# Side-chain swaps in a minibinder against a copper-binding protein

The target was a copper-binding protein from Pseudomonadota.

Target sequence: MTIRNNIILAGLAATCIYFSAATAHHSHGNYEMTEYTHLEGTVMELHWMNPHTWIYLEVQDGNEEAMVWALEGGSPGALLRGGWEPDTIEAGDEITVRCHRLKDDSNGCLLGFIALPGGEEKEFD

Starting minibinder sequence: MLTPEEREYRRIAEYFGEKSGKPKRENPEKGRRLRSAAEIHLRYSEEQGAKLQALVYKALVKKLEP

Co-folded model of the target and the binder:
Amino acid sequence: MTIRNNIILAGLAATCIYFSAATAHHSHGNYEMTEYTHLEGTVMELHWMNPHTWIYLEVQDGNEEAMVWALEGGSPGALLRGGWEPDTIEAGDEITVRCHRLKDDSNGCLLGFIALPGGEEKEFD
Amino acid sequence: MLTPEEREYRRIAEYFGEKSGKPKRENPEKGRRLRSAAEIHLRYSEEQGAKLQALVYKALVKKLEP
């Protein structure tokens, strides 16, 4: 994907965003941090970007209409140090996650852990 | 007139819009579901004061409108 190279170049301009995101770490009060929500679904998109990586996950809940969840993950730097790469998770992958759901019950969640098929869960924070 | 920084944000927004636009073109319901996730992402960006990210996801939400 040649477009990904343009996004890498934009990373230099995103330095100011890093400083803003550092403050955001202290304002995760919108998430229910006292418990985990468990989701299983199909990855629709992975947005590898600063200050946080995001996964859009399509979740089918029985007979209910499928919904896409916005999952907030760690920064690219933190994830690389943890052994993740931008292509470790790709669209079409089935994954399970443990995350902290938004308190207002909208489909947002702060990622704690991801498990790939047949694998153990690994921190995505 | 766009500054160089604003042009870069536009390129980023176009990239994510194209990446998300394929599922929408193939299935309008997937476009609606993607838009709802992008709206949550946008709200988060605005609450965090992440102005650049908010611009990107505001553009994505608009691109995913029916």
């Amino acid at each position: 994907m040649t477009i990904r190279n343009n996004i890498i170049l934009a990373g230099l301009a995103a330095t100011c965003i890093y400083f803003s995101a550092a403050t955001a770490h202290h304002s995760h009060g919108n998430y229910e941090m006292t418990e985990y929500t468990h989701l299983e679904g199909t990855v629709m998109e992975l947005h590898w970007m600063n200050p946080h990586t995001w996964i859009y996950l399509e979740v089918q809940d029985g007979n209910e209409e499928a919904m896409v969840w916005a999952l907030e993950g760690g920064s690219p730097g933190a994830l690389l140090r943890g052994g993740w790469e931008p292509d470790t998770i790709e669209a079409g992958d089935e994954i399970t996650v443990r995350c902290h759901r938004l308190k207002d019950d909208s489909n947002g969640c702060l990622l704690g852990f991801i498990a790939l098929p047949g694998g153990e869960e690994k921190e995505f924070d | 007139m766009l500054t160089p920084e604003e042009r870069e944000y536009r390129r980023i927004a176009e990239y994510f819009g194209e990446k998300s636009g394929k599922p929408k073109r193939e299935n309008p319901e997937k476009g609606r579901r993607l838009r709802s996730a992008a709206e949550i992402h946008l709200r988060y960006s605005e609450e965090q004061g992440a102005k650049l990210q908010a611009l990107v996801y505001k553009a994505l939400v608009k691109k995913l409108e029916p």

Nothing was measured in a laboratory: both the structures and the effect of each swap were computed predictions.

## 1. R33P

The swap R33P, in binder helix 2, ranked far lower than the starting sequence. Arg33 had formed salt bridges with target Glu58 and Glu65, hydrogen-bonded to the backbone of Ala66, and lain against Ala66 and Val68. The variant could not be placed reliably on the target. Proline lacks arginine's charge and reach and disrupts helices, so either lost contacts or a distorted backbone could have been responsible.

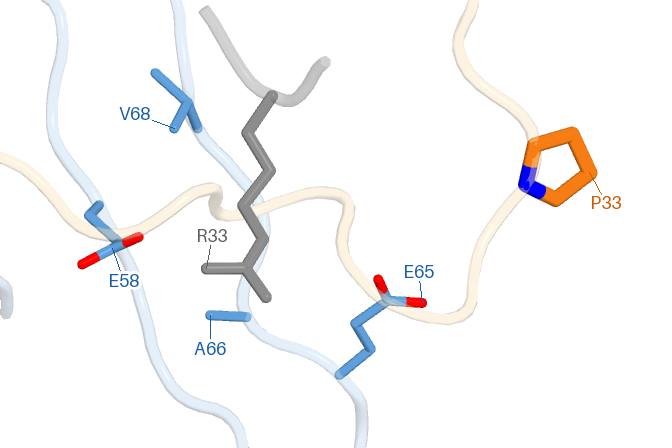
R33P overlaid on the parent pose, with the old side chain gray, the new one orange, and target Glu58, Glu65, Ala66 and Val68 blue. Throughout, dashed lines are the polar contacts of just the one model drawn; a bond that most other predictions lack is treated as absent in the text.

## 2. K30V

K30V, one turn earlier in the same helix, was predicted to destabilize the complex severely. Lys30 had rested against target Met44 and paired its charge with Glu58. No dependable binding geometry emerged with valine, which is short, uncharged and poorly suited to helices, and probably could not fill either role.

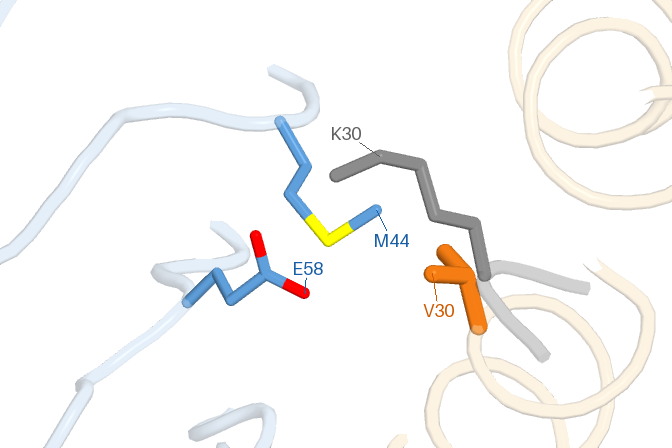
K30V beside target Met44 and Glu58.

## 3. Y57E

With Y57E in helix 3, the variant scored far above the starting design and became the parent sequence. Tyr57 had hydrogen-bonded to target His47 and packed against His47 and Met49, whereas Glu57 made no lasting contact.

The binder shifted on the target. In helix 1, Glu8 gained a hydrogen bond to target His47, and both Glu8 and Tyr9 settled against target Met49. Meanwhile, binder Phe16 left target His47, binder Ser20 lost its hydrogen bond to target Glu45, and binder Lys30 lost its salt bridge. The gain seemed to come from this rearrangement, since the glutamate itself offered no direct explanation.

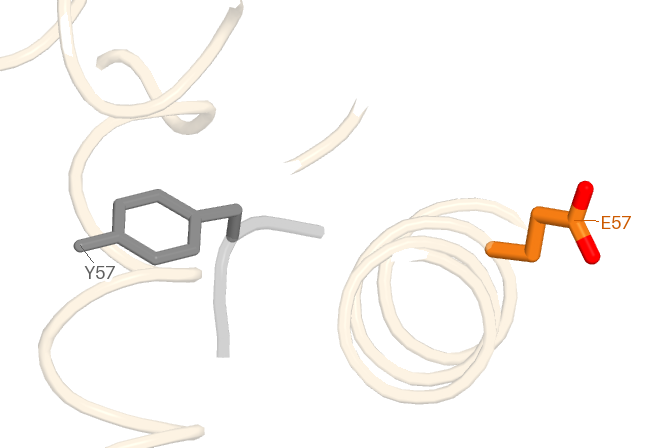
Y57E, with the old binder overlaid on the new pose and no target residue near enough to draw.

## 4. I12L/S20L/H41S

The combination I12L/S20L/H41S was expected to hurt greatly. In the parent sequence, Ile12 of helix 1 touched target His47 and Met49, while binder Ser20 had no steady partner. His41 of helix 2 lay against target Met49, Trp54 and Tyr56 and hydrogen-bonded to both aromatic residues. The variant's placement was uncertain, and this comparison alone could not divide the blame among the swaps.

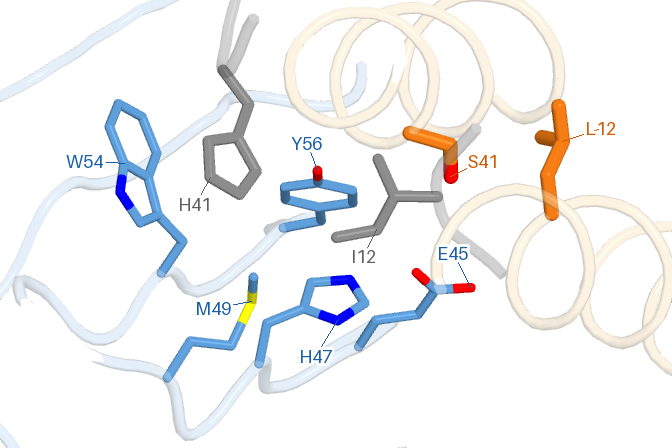
H41S and I12L overlaid on the parent pose, with target Glu45, His47, Met49, Trp54 and Tyr56.

## 5. E8Y/H41V/Y44S

E8Y/H41V/Y44S scored far below the parent sequence. Each swap replaced a hydrogen-bonding side chain: binder Glu8 had engaged target His47, binder His41 target Trp54 and Tyr56, and binder Tyr44 target Asp104. The Tyr44 ring had also covered target Asn30 and Leu102. No convincing complex was obtained, and the loss could not be traced to any one position.

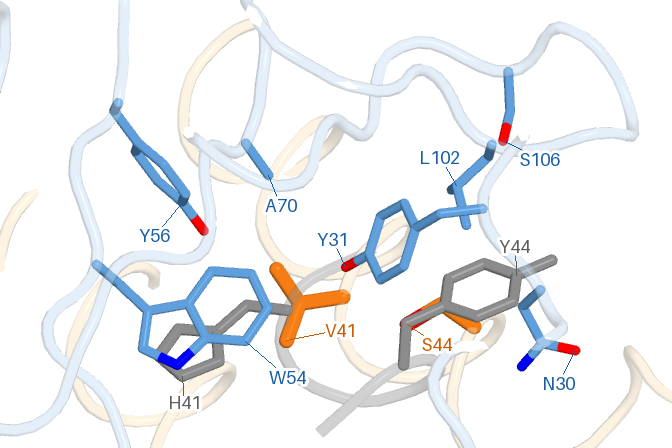
Y44S and H41V among target Asn30, Trp54, Tyr56 and Leu102.

## 6. L34A

Shortening a helix 2 side chain with L34A was predicted to destabilize the complex strongly. Leu34 had nestled against Met44, Glu45 and Tyr56 on the target's strands. Alanine favors helices, so the variant's lack of a well-defined pose more likely reflected lost packing than a weakened helix.

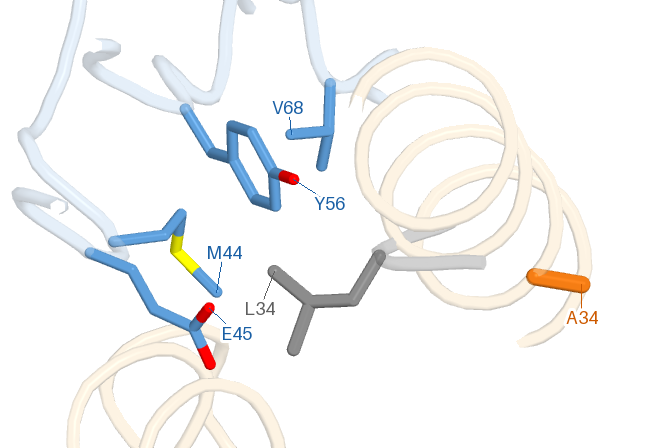
L34A overlaid on the parent pose, facing target Met44, Glu45, Tyr56 and Val68.

## 7. F16Y

F16Y, which added a hydroxyl to a ring in helix 1, ranked far lower than the parent sequence. Neither Phe16 nor Tyr16 touched the target consistently in this background, and the contacts did not explain the drop.

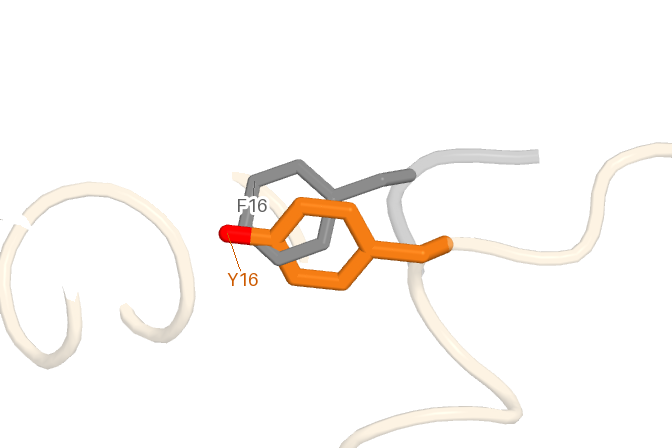
F16Y, with no target residue close enough to draw.

## 8. H41S

On its own, H41S was expected to hurt badly. His41 had combined packing with hydrogen bonds at target Trp54 and Tyr56, and had also reached Met49. With serine, the binder found no reliable position. In this parent sequence, the imidazole ring may have filled space that no other side chain covered. The swap was enough for a large loss without its companions from variant 4.

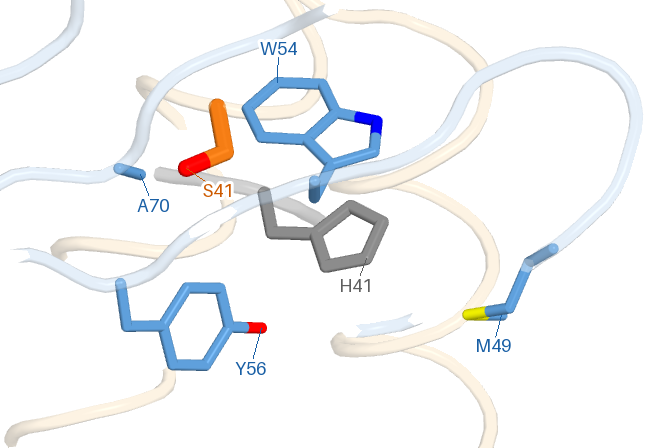
H41S overlaid on the parent pose, with target Met49, Trp54, Tyr56 and Ala70.

## 9. S20L

The single swap S20L scored far below the parent sequence. Ser20, in helix 1, had no persistent target contact in this pose, and the leucine variant could not be positioned with confidence. The contacts left the cause open.

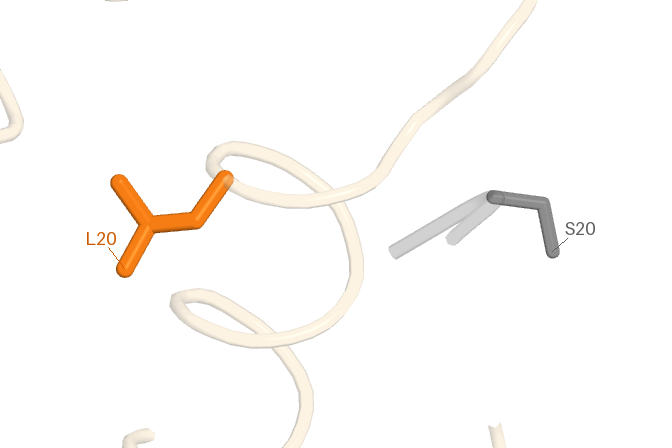
S20L overlaid on the parent pose, with no target residue within drawing distance.

## 10. Y44L

Y44L, in helix 2, ranked lower than the parent sequence. Tyr44 had lain against target Asn30 and Leu102 and hydrogen-bonded to Asp104. Leucine kept the Leu102 contact and met target Tyr31 and Trp54, while binder Arg43 gained a salt bridge to target Asp104 and a hydrogen bond to Ser106. The site thus accommodated an aliphatic group, but the new contacts apparently did not repay the loss of the tyrosine here.

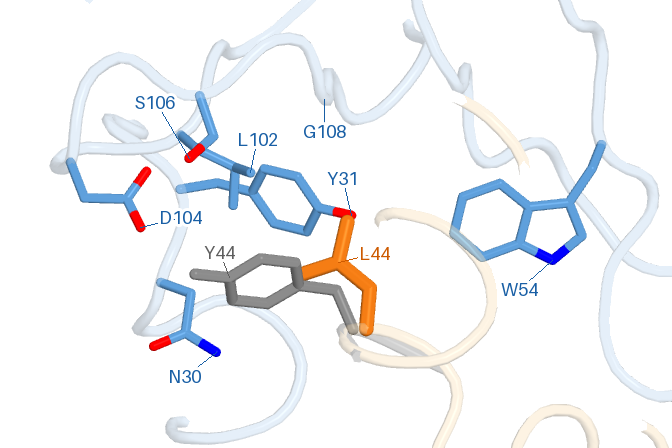
Y44L among target Asn30, Tyr31, Trp54, Leu102 and Asp104.

## 11. E5Y

Near the start of helix 1, E5Y was predicted to destabilize the complex greatly. Glu5 had only grazed target Met49 and Asn50, and the tyrosine variant had no trustworthy pose. Lost charge or added bulk might have mattered, but such faint contacts did not account for so large an effect.

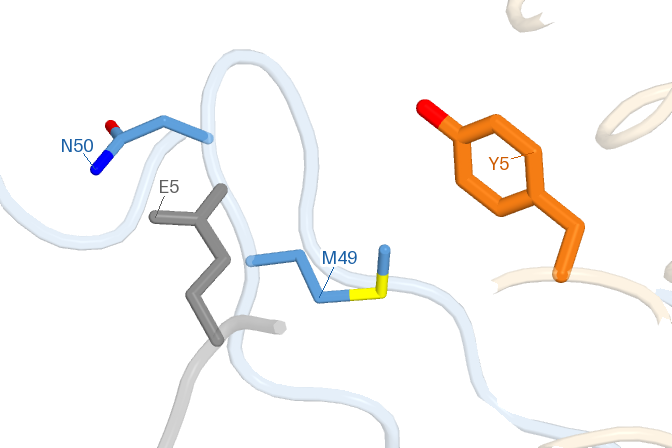
E5Y overlaid on the parent pose, near target Met49 and Asn50.

## 12. I40Y

The I40Y variant ranked far lower than the parent sequence. Ile40, in helix 2, had fitted against target Ala70, Ser106 and Asn107. Small residues like these allow a helix to approach closely, and a long aromatic side chain probably crowded the site, which would explain why no clear binding mode emerged.

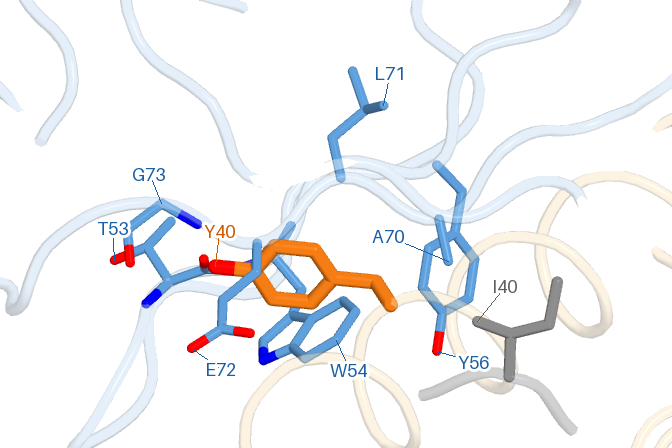
I40Y overlaid on the parent pose, with target Trp54, Tyr56, Ala70 and Glu72.

## 13. Y15F

Removing a hydroxyl from helix 1 with Y15F was expected to hurt severely. Tyr15 had both leaned on target Glu45 and hydrogen-bonded to it. Phenylalanine keeps the ring but cannot donate that bond, and the variant's position was poorly defined, suggesting that the hydroxyl helped hold this pose.

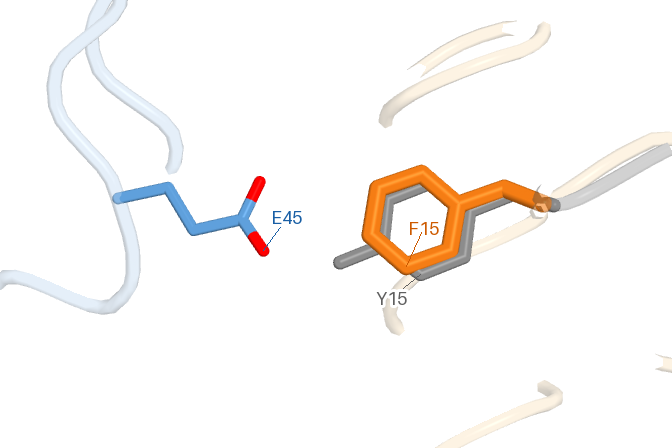
Y15F overlaid on the parent pose, beside target Glu45.

## 14. H41S/Y44V/E57Y

H41S/Y44V/E57Y scored above the parent sequence, and all three swaps were carried forward. Ser41 kept histidine's contact with target Trp54 and its hydrogen bond to Tyr56, but no longer reached Met49. Binder Val44 sat against target Trp54 and Leu102, giving up tyrosine's bond to Asp104. Where binder Glu57 had lacked a partner, the restored Tyr57 hydrogen-bonded to target His47 and packed against His47, Met49 and Trp54.

The binder shifted again. Its Phe16 returned to target His47 and Met49, and its Ser20 to target Glu45. Binder Glu8 lost its contacts with target His47 and Met49, and binder Ile12 left His47.

H41S had ranked far lower alone, so its effect depended on context. Smaller residues at binder positions 41 and 44 may have let Tyr57 reach target Trp54, but no single swap could be credited.

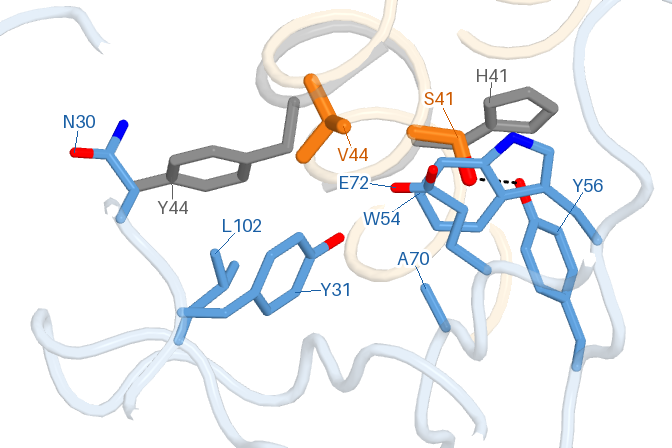
Y44V and H41S near target Trp54, Tyr56 and Leu102.

## 15. F16Y

In the new parent sequence, F16Y was predicted to stabilize the complex, and it was kept. Tyr16 preserved phenylalanine's packing against target His47 and Met49 and added a hydrogen bond to the backbone of Trp48. The same swap had ranked far lower in variant 7, where the ring had no steady partner. Here the ring was already seated, which probably put the hydroxyl within reach of the target's main chain.

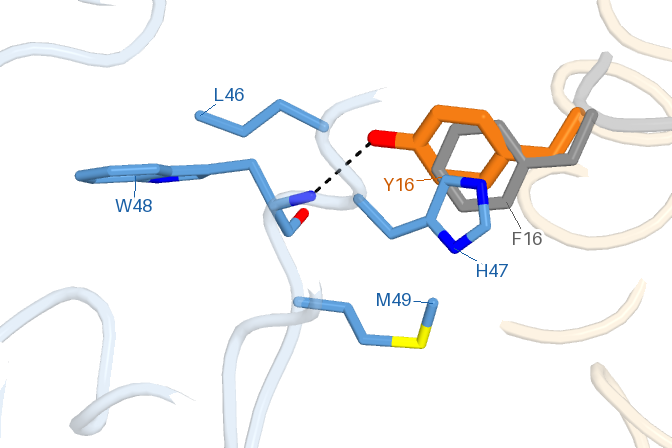
F16Y against target Leu46, His47, Trp48 and Met49.

## 16. S20L

S20L ranked about level with the parent sequence and was not adopted. Ser20 had hydrogen-bonded to target Glu45, whereas leucine packed against that residue and made a backbone hydrogen bond with it. The exchange appeared roughly even in this pose, in contrast to the large loss in variant 9.

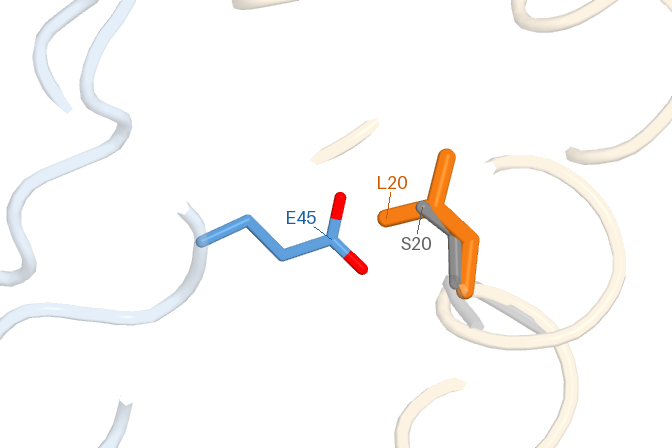
S20L beside target Glu45.

## 17. P23I

P23I, in helix 1, ranked higher than the parent sequence and was retained. Pro23 had made no regular target contact, and isoleucine only brushed target Met44 and Glu45. However, binder Lys30 regained its salt bridge with target Glu58. The benefit may have been indirect, since replacing proline restores a backbone amide hydrogen and could have changed how helix 1 led into helix 2.

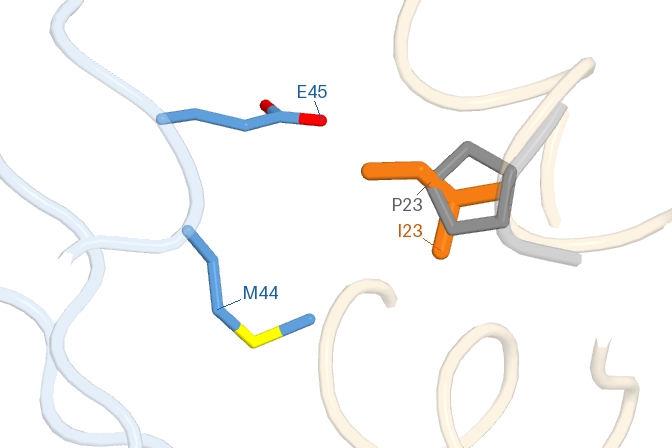
P23I near target Met44 and Glu45.

## The resulting design

The best design carried F16Y/P23I/H41S/Y44V and ranked far higher than the start, with a confidently predicted interface.

Final sequence: MLTPEEREYRRIAEYYGEKSGKIKRENPEKGRRLRSAAEISLRVSEEQGAKLQALVYKALVKKLEP

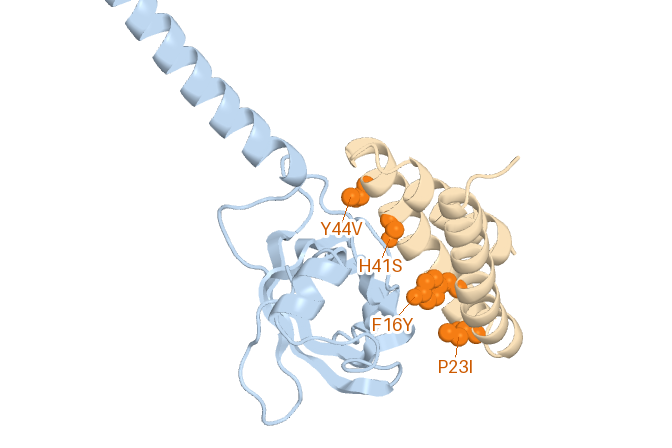
The whole final complex, with the target pale blue, the binder pale orange, and side chains that differ from the start as orange spheres.

## What the predictions favored

The predictions favored a helix 2 laid across the target's strands, with positive charges toward both ends. Binder Lys30 and Arg33 paired with target Glu58, Arg33 also with Glu65, and binder Arg43 with target Asp104. Between them, the binder's aliphatic residues supplied packing: Leu34 against target Met44 and Tyr56, Ala37 against target Tyr56 and Val68, and Ile40 against target Ala70 and Ser106 to Gly108.

Around target Trp54, the preferred combination was a small polar Ser41, a compact nonpolar Val44 and an aromatic Tyr57 on the binder. Target His47 and Met49 were covered in both poses, and in the best design they met binder Tyr16 and Tyr57, each offering a ring for packing and a hydroxyl for hydrogen bonding. In that pose, binder position 20 accepted serine or leucine, and position 23 favored isoleucine over proline.

In the backgrounds tested, the predictions argued against proline at binder position 33, valine at 30, alanine at 34, tyrosine at 5 or 40, and phenylalanine at 15. They also cautioned against transferring a verdict between poses, because H41S, F16Y and S20L each fared differently once the surrounding sequence had changed.